Client: The target is DNA gyrase subunit A from Tsukamurella.

Target sequence: MTGRDPWITLEQQRARRDILVAIAEAMDHHRDVLEIMFAADDIDGAVAELQARYGWTAHQAAAVTDLQWRRLPRVERERITTALGDLTAEIARVEAEQHNLREL

Starting minibinder: SEEEEKERYKKELQGIFSKIYNLGEKIAKNGSSEDIEKLKYSIEDALEVAKKSGNEKLAEKLEELLEVVENPDNYKFDLFLGVTEAYLEFRKQ

This is the structural model for those sequences.
């Protein structure tokens, strides 16, 4: 399969990867993330603080605040990190394919 | 031929997955029951093609995704993850 599929772009795939990266980071720093949530007055404040501390975009921070508690047990965390690894590999494959096509 | 038919199934799935992906993103931003129904139909379309093409692993992932869409209470991230996993399984072929 090639990176010439115009229906799902590298930009769209990278946006999904960025969400999964932020979620994986949040899981690694779960105590700090939870403390931010309890200290905030509302969701907007939590998102702003998460952005400031982790350098996340608003979309990344929002995804972290929406993450369900049922995703935190080890098996569920591993499902997320597996998807992140697989998506990262797919993006790399597509990037390599697009680079090779430019050499034509 | 068998090879030409397999390639036709792949092209059909590419189009359907574009719909699935874009509906998933629209639902994440401002979901409506109409968009969820369209997504369900698109997943069912993809499932039918996956079964016809003999791609059992993809069919399994699409069945899991369909279950997520049919249980709307907690589907924002579940939908995001399920669409991602189904698409990645499709790409392995």
């Amino acid at each position: 399969m090639t990176g010439r599929d115009p229906w799902i772009t590298l930009e769209q795939q990278r946006a999904r990867r960025d969400i999964l990266v932020a979620i994986a980071e949040a899981m690694d720093h779960h105590r700090d993330v939870l403390e931010i949530m309890f200290a905030a007055d509302d969701i907007d404040g939590a998102v702003a603080e998460l952005q400031a501390r982790y350098g996340w975009t608003a979309h990344q921070a929002a995804a972290v605040t929406d993450l369900q508690w049922r995703r935190l047990p080890r098996v569920e965390r591993e499902r997320i990190t597996t998807a992140l690894g697989d998506l990262t590999a797919e993006i790399a494959r597509v990037e390599a394919e697009q680079h090779n096509l430019r050499e034509l | 031929s068998e090879e030409e038919e397999k390639e036709r199934y792949k092209k059909e799935l590419q189009g359907i997955f574009s719909k699935i992906y874009n509906l998933g993103e629209k639902i994440a931003k401002n979901g409506s029951s109409e968009d969820i129904e369209k997504l369900k139909y698109s997943i069912e379309d993809a499932l039918e093609v996956a079964k016809k093409s003999g791609n059992e692993k993809l069919a399994e992932k699409l069945e899991e995704l369909l279950e997520v869409v049919e249980n709307p209470d907690n589907y924002k991230f579940d939908l995001f993850l399920g669409v991602t996993e189904a698409y990645l399984e499709f790409r392995k072929q």

Consultant: Every structure and binding outcome here is a computer prediction, not a measurement.

Client: What does K11E+S18N do to the binder?

Consultant: In helix 1, Lys11 grazes target Trp7, while Ser18 rests against it and hydrogen-bonds to its backbone. Predicted affinity is higher, making this candidate the running best. Asn18 loses that bond but touches target Pro6 as well as Trp7, and Glu11 has no lasting contact. Wider coverage of this loop may help, as may a new salt bridge from binder Lys92 to target Asp86.

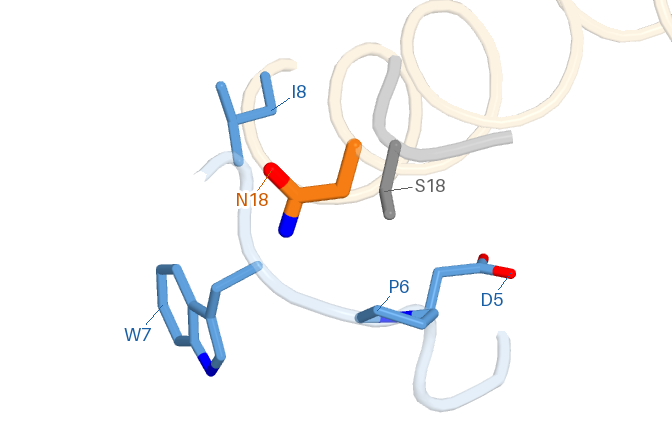
S18N beside target Pro6 and Trp7, with the old side chain gray, the new one orange and target residues blue. These views use one predicted model apiece and draw its polar contacts as dashes; the discussion ignores those that don't recur across predictions.

Client: How about F17W+N74H?

Consultant: Phe17 brushes target Ile8, and loop residue Asn74 has no steady partner. The candidate comes out behind in the prediction. Trp17 only skims target Trp7 and Ile8, and His74 finds nothing, so the extra bulk seems to buy little. Binder Lys92 also loses its bridge.

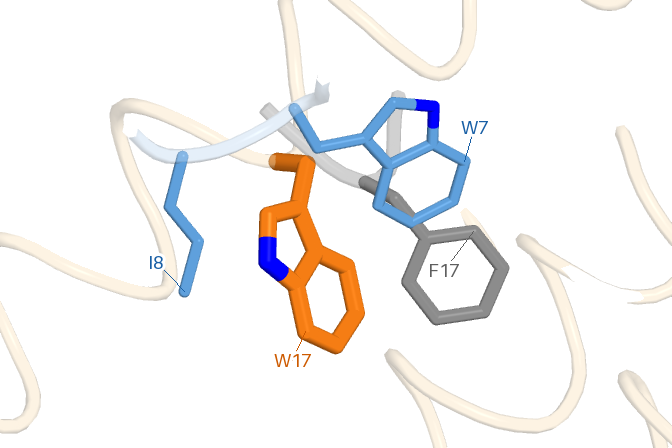
F17W near target Trp7 and Ile8.

Client: And F17V+E85M+Y87I?

Consultant: Besides Phe17's light touch, helix 4's Tyr87 lies against target Ile8, and Glu85 pairs with target Arg79. This is far inferior by the score, with no reliable placement on the target. Removing two rings and a charge may cost too much, but their effects cannot be separated.

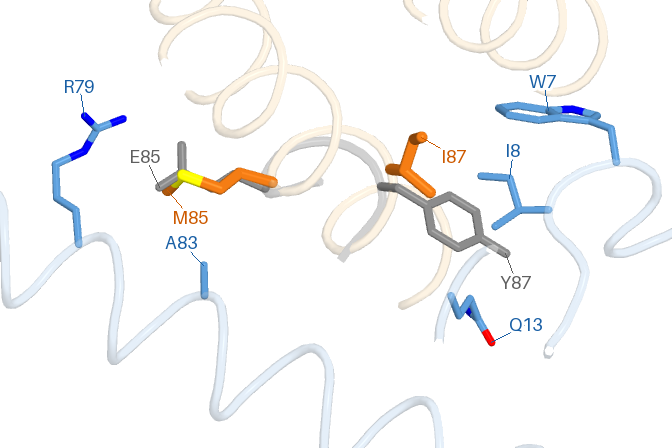
Y87I and E85M with target Ile8 and Arg79.

Client: What about D78N+K92N?

Consultant: Both helix 4 residues form salt bridges, Asp78 with target Arg71 and Lys92 with target Asp86. Predicted affinity is much lower. Asn78 keeps a hydrogen bond to Arg71, and Asn92 loses contact. Neutral amides probably cannot stand in for both charge pairs.

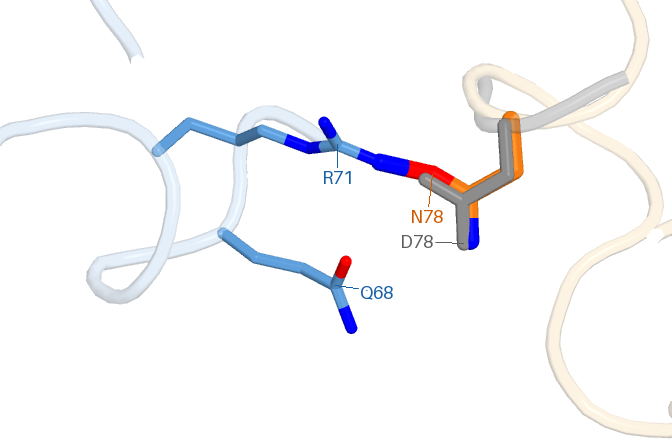
D78N beside target Gln68 and Arg71.

Client: How does E25D+F77D fare?

Consultant: Glu25 hydrogen-bonds to target Gln12, and Phe77, in helix 4, sits against target Leu20, Ile23, Arg71 and Ile80. The pair is expected to help and becomes the running best. Asp25 bridges to target Arg16. Asp77 contacts target Leu67, hydrogen-bonds to Gln68's backbone and side chain, and bridges to Arg71. This polar network plausibly outweighs the lost hydrophobic contact.

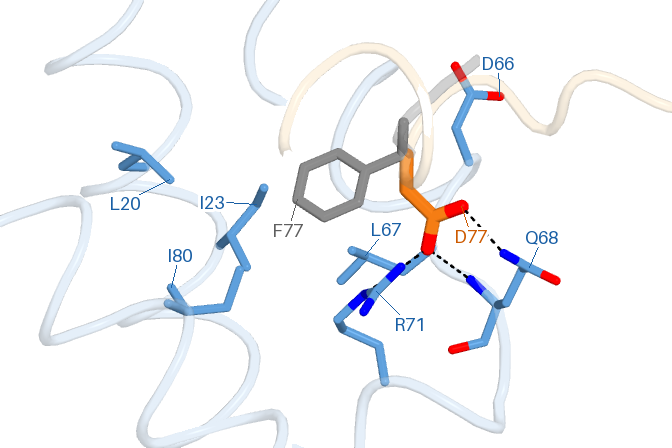
F77D among target Leu20, Leu67, Gln68 and Arg71.

Client: What happens with Q14N+Y21I+L81Y?

Consultant: Gln14 touches target Trp7, Tyr21 touches target Ile8 and Arg16, and Leu81 meets target Arg71, Arg79 and Ile80. The prediction puts this far behind. Asn14 keeps its contact, but Ile21 loses Arg16, and Tyr81 trades Arg79 for Leu20. Less reach at 21 or more bulk at 81 could be responsible.

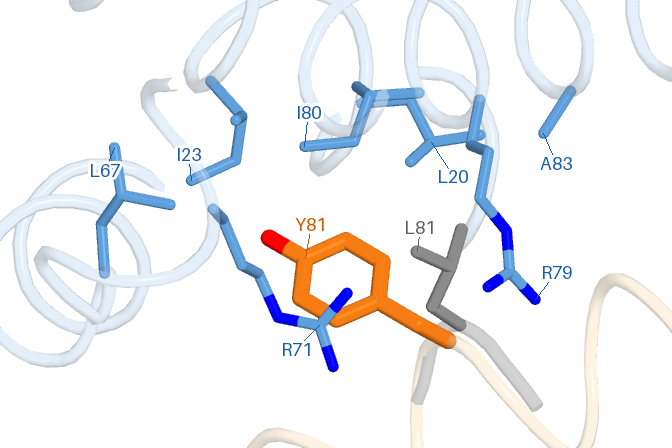
L81Y among target Leu20, Arg71, Arg79 and Ile80.

Client: And K76S+D77F?

Consultant: Lys76 leans on target Asp66, and Asp77 holds target Gln68 and Arg71. Predicted affinity is lower. Ser76 makes no steady contact, while Phe77 regains its hydrophobic neighbors at the expense of the polar bonds. That supports aspartate at 77, though Ser76 may share the blame.

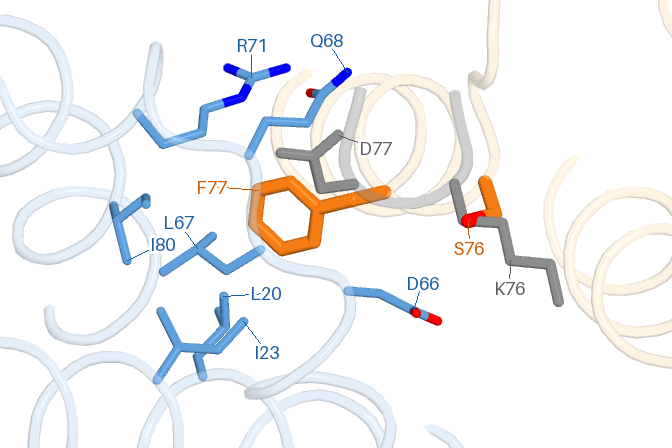
D77F and K76S with target Leu20, Asp66, Gln68 and Arg71.

Client: What of N22S+Y75M?

Consultant: Asn22 hydrogen-bonds to target Gln12 and the backbone of target Pro6, while loop residue Tyr75 lies against target Gln68. These replacements are expected to hurt greatly. Ser22 makes neither bond, probably being too short, and Met75 only grazes Gln68, so two separate patches loosen.

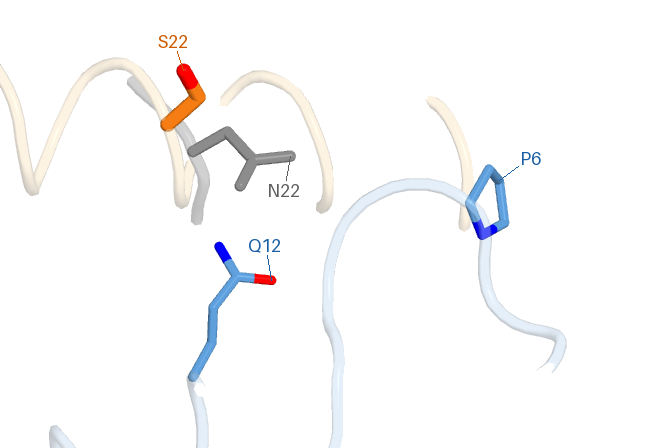
N22S near target Pro6 and Gln12.

Client: How does D77S+D78N compare?

Consultant: Both aspartates bond to target Gln68 and bridge to target Arg71. By the score, the candidate is far inferior. Ser77 just brushes target Asp66 and Gln68, and Asn78 keeps only a hydrogen bond to Arg71. Both candidates with Asn78 fall sharply, suggesting this arginine-bearing patch favors negative charge.

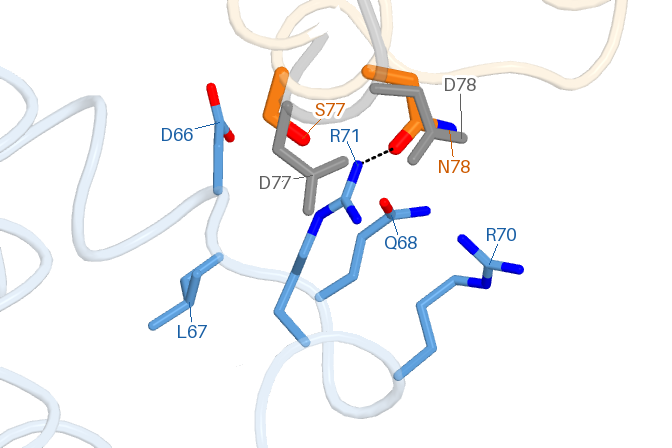
D77S and D78N beside target Gln68, Arg70 and Arg71.

Client: What about D77N+L88N+K92R?

Consultant: Asp77 engages target Leu67, Gln68 and Arg71. Leu88 covers target Asp86, Leu87 and Glu90, and Lys92 pairs with Asp86. This comes out behind in the prediction. Arg92 preserves the bridge, but Asn77 touches only target Asp66, and Asn88 gives up Leu87 and Glu90 while bonding to target Ala83's backbone. The two asparagines are the likelier cost.

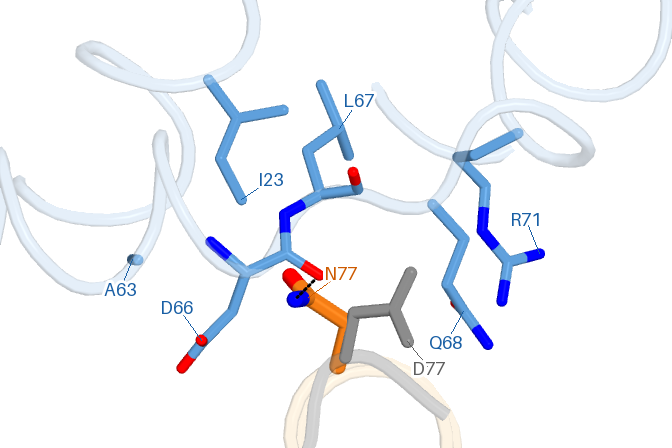
D77N near target Asp66, Gln68 and Arg71.

Client: And Y21F+Y87R?

Consultant: Both tyrosines touch target Ile8, and Tyr21 also meets target Arg16. Predicted affinity is far lower, and no dependable binding arrangement emerges. Phe21 lacks a hydroxyl for hydrogen bonding, and Arg87 brings charge to a hydrophobic contact; either might matter.

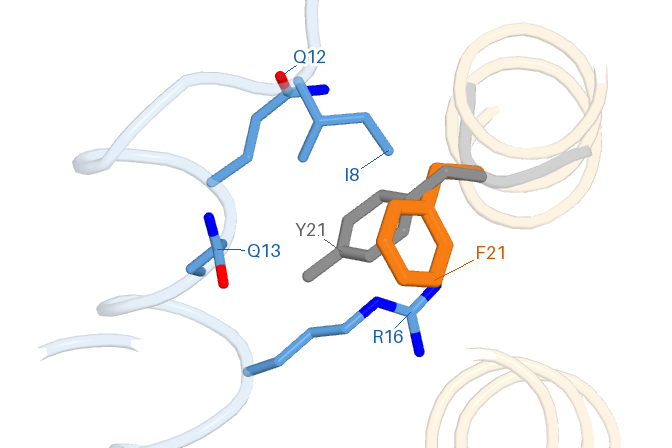
Y21F laid onto the earlier design's pose, with target Ile8 and Arg16.

Client: What does D25E+L81E give?

Consultant: Asp25 bridges to target Arg16, and Leu81 nestles against target Arg71, Arg79 and Ile80. The candidate is far inferior by the score, its position uncertain. Earlier designs tolerate Glu25, so I suspect Glu81, which may bury a charge against Ile80.

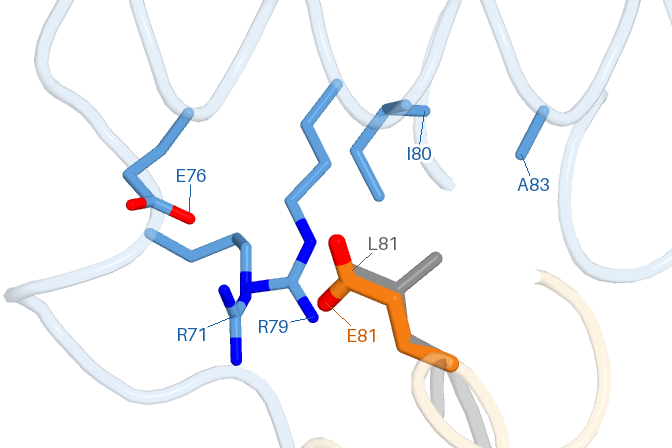
L81E laid onto the earlier design's pose, with target Arg71, Arg79 and Ile80.

Client: How about Y75D+K76G+Y87R?

Consultant: The original residues touch target Gln68, Asp66 and Ile8, respectively. The prediction leaves this far behind, without a trustworthy complex. Glycine may loosen the start of helix 4, and every candidate replacing Tyr87 fares similarly, although always alongside other replacements.

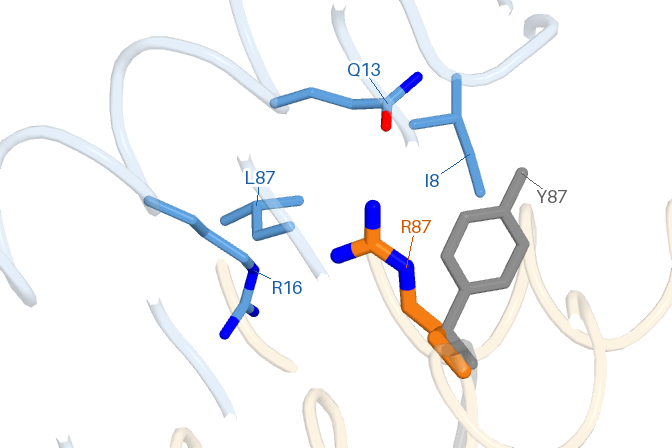
Y87R laid onto the earlier design's pose, with target Ile8, Gln13 and Arg16.

Client: What comes of N74W+Y75K+K92R?

Consultant: Asn74 has no steady partner, Tyr75 touches target Gln68, and Lys92 pairs with target Asp86. This is superior by the score and becomes the running best. Lys75 and Arg92 keep those partners, and Trp74 finds none, so their contacts don't explain the gain. The effect may be indirect, since binder Asp78 adds a bridge to target Arg70 and binder Thr84 settles against target Arg16.

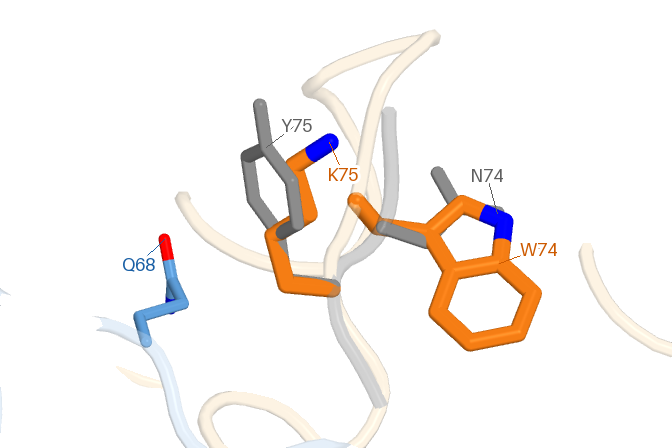
Y75K and N74W near target Gln68.

Client: And N18E+F80Y?

Consultant: Asn18 rests on target Trp7. Phe80 lies against target Arg16, Ile19 and Leu20, with its backbone bonded to Arg16. The pair is expected to hurt. Glu18 leaves Trp7 to hydrogen-bond with target Thr9, and Tyr80 loses Leu20, perhaps because a hydroxyl suits that hydrophobic spot poorly.

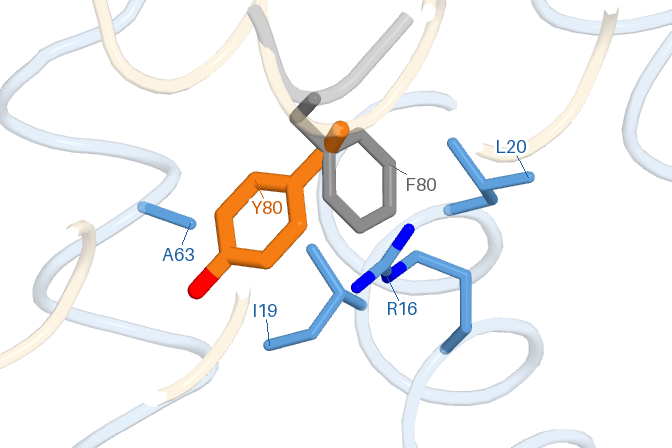
F80Y beside target Arg16, Ile19 and Leu20.

Client: What about N18D+T84D?

Consultant: Asn18 contacts target Trp7, while Thr84 touches and hydrogen-bonds to target Arg16. Predicted affinity is lower. The binder shifts, with Asp18 engaging target Arg4 and Thr9, and Asp84 bridging to Arg16. Binder Tyr21 and Asp25 lose their bonds to Arg16, so the new bridges apparently displace useful contacts.

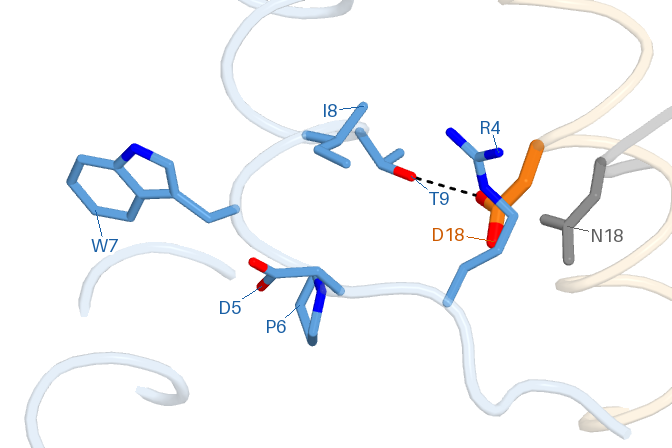
N18D near target Arg4, Trp7 and Thr9.

Client: How does T84D+E85D+R91Q do?

Consultant: Thr84 bonds to target Arg16, Glu85 pairs with target Arg79, and Arg91 with target Glu90. It trails far behind in the prediction, with no convincing placement. The previous candidate still docks with Asp84, so shortening residue 85 or neutralizing 91 probably adds to the harm.

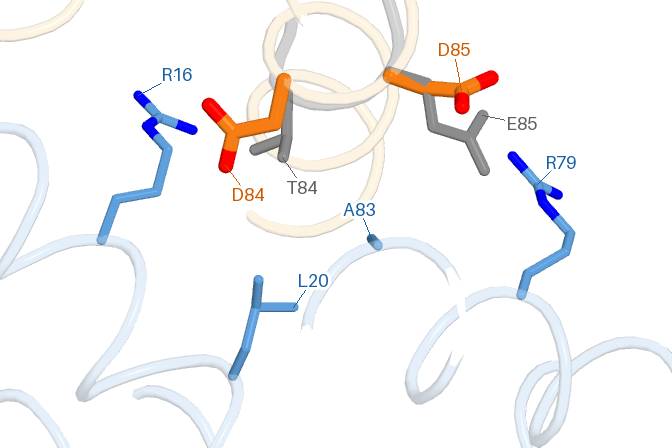
T84D and E85D laid onto the earlier design's pose, with target Arg16 and Arg79.

Client: And E85R+R92G?

Consultant: Glu85 bridges to target Arg79, and Arg92 to target Asp86. Predicted affinity is much lower, and the binder's position is unresolved. Arg85 would presumably repel Arg79, while glycine cannot form the other bridge.

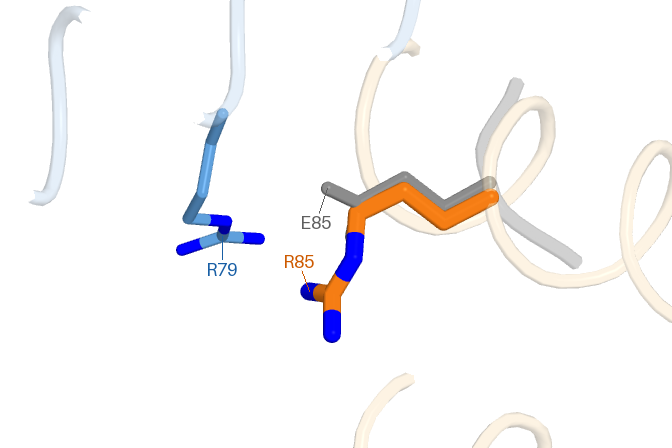
E85R laid onto the earlier design's pose, with target Arg79.

Client: Which design is best overall?

Consultant: The one carrying K11E+S18N+E25D+N74W+Y75K+F77D+K92R. Its predicted affinity is much higher than the starting design's, with a confidently modelled interface.

Final sequence: SEEEEKERYKEELQGIFNKIYNLGDKIAKNGSSEDIEKLKYSIEDALEVAKKSGNEKLAEKLEELLEVVENPDWKKDDLFLGVTEAYLEFRRQ

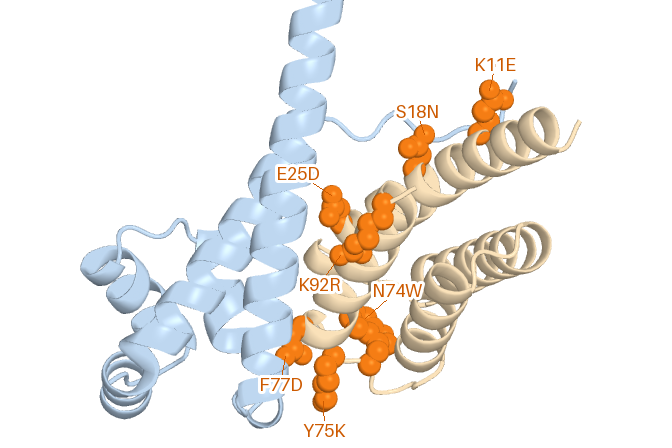
The final complex, with the target pale blue, the binder pale orange and side chains differing from the start as orange spheres.

Client: What does this target want from a binder?

Consultant: The predictions favor hydrophobic contacts flanked by matched charges, though replacements come in groups, so individual roles are inferred. On binder helix 1, they favor Asn18 against target Trp7, Asn22 bonding to Pro6 and Gln12, and Tyr21 and Asp25 holding Arg16. On helix 4, Phe80, Leu81, Tyr87 and Leu88 cover target Leu20, Ile80, Ile8 and Leu87, respectively, with neutral Thr84 beside Arg16.

Acids suit binder positions 77 and 78, facing target Gln68, Arg70 and Arg71, and position 85, facing Arg79. Basic side chains suit 91 and 92, opposite target Glu90 and Asp86. The predictions argue against neutralizing or reversing these pairs, shortening Asn22, putting charge at 81 or 87, and adding acids at 18 or 84, where new bonds can displace existing ones.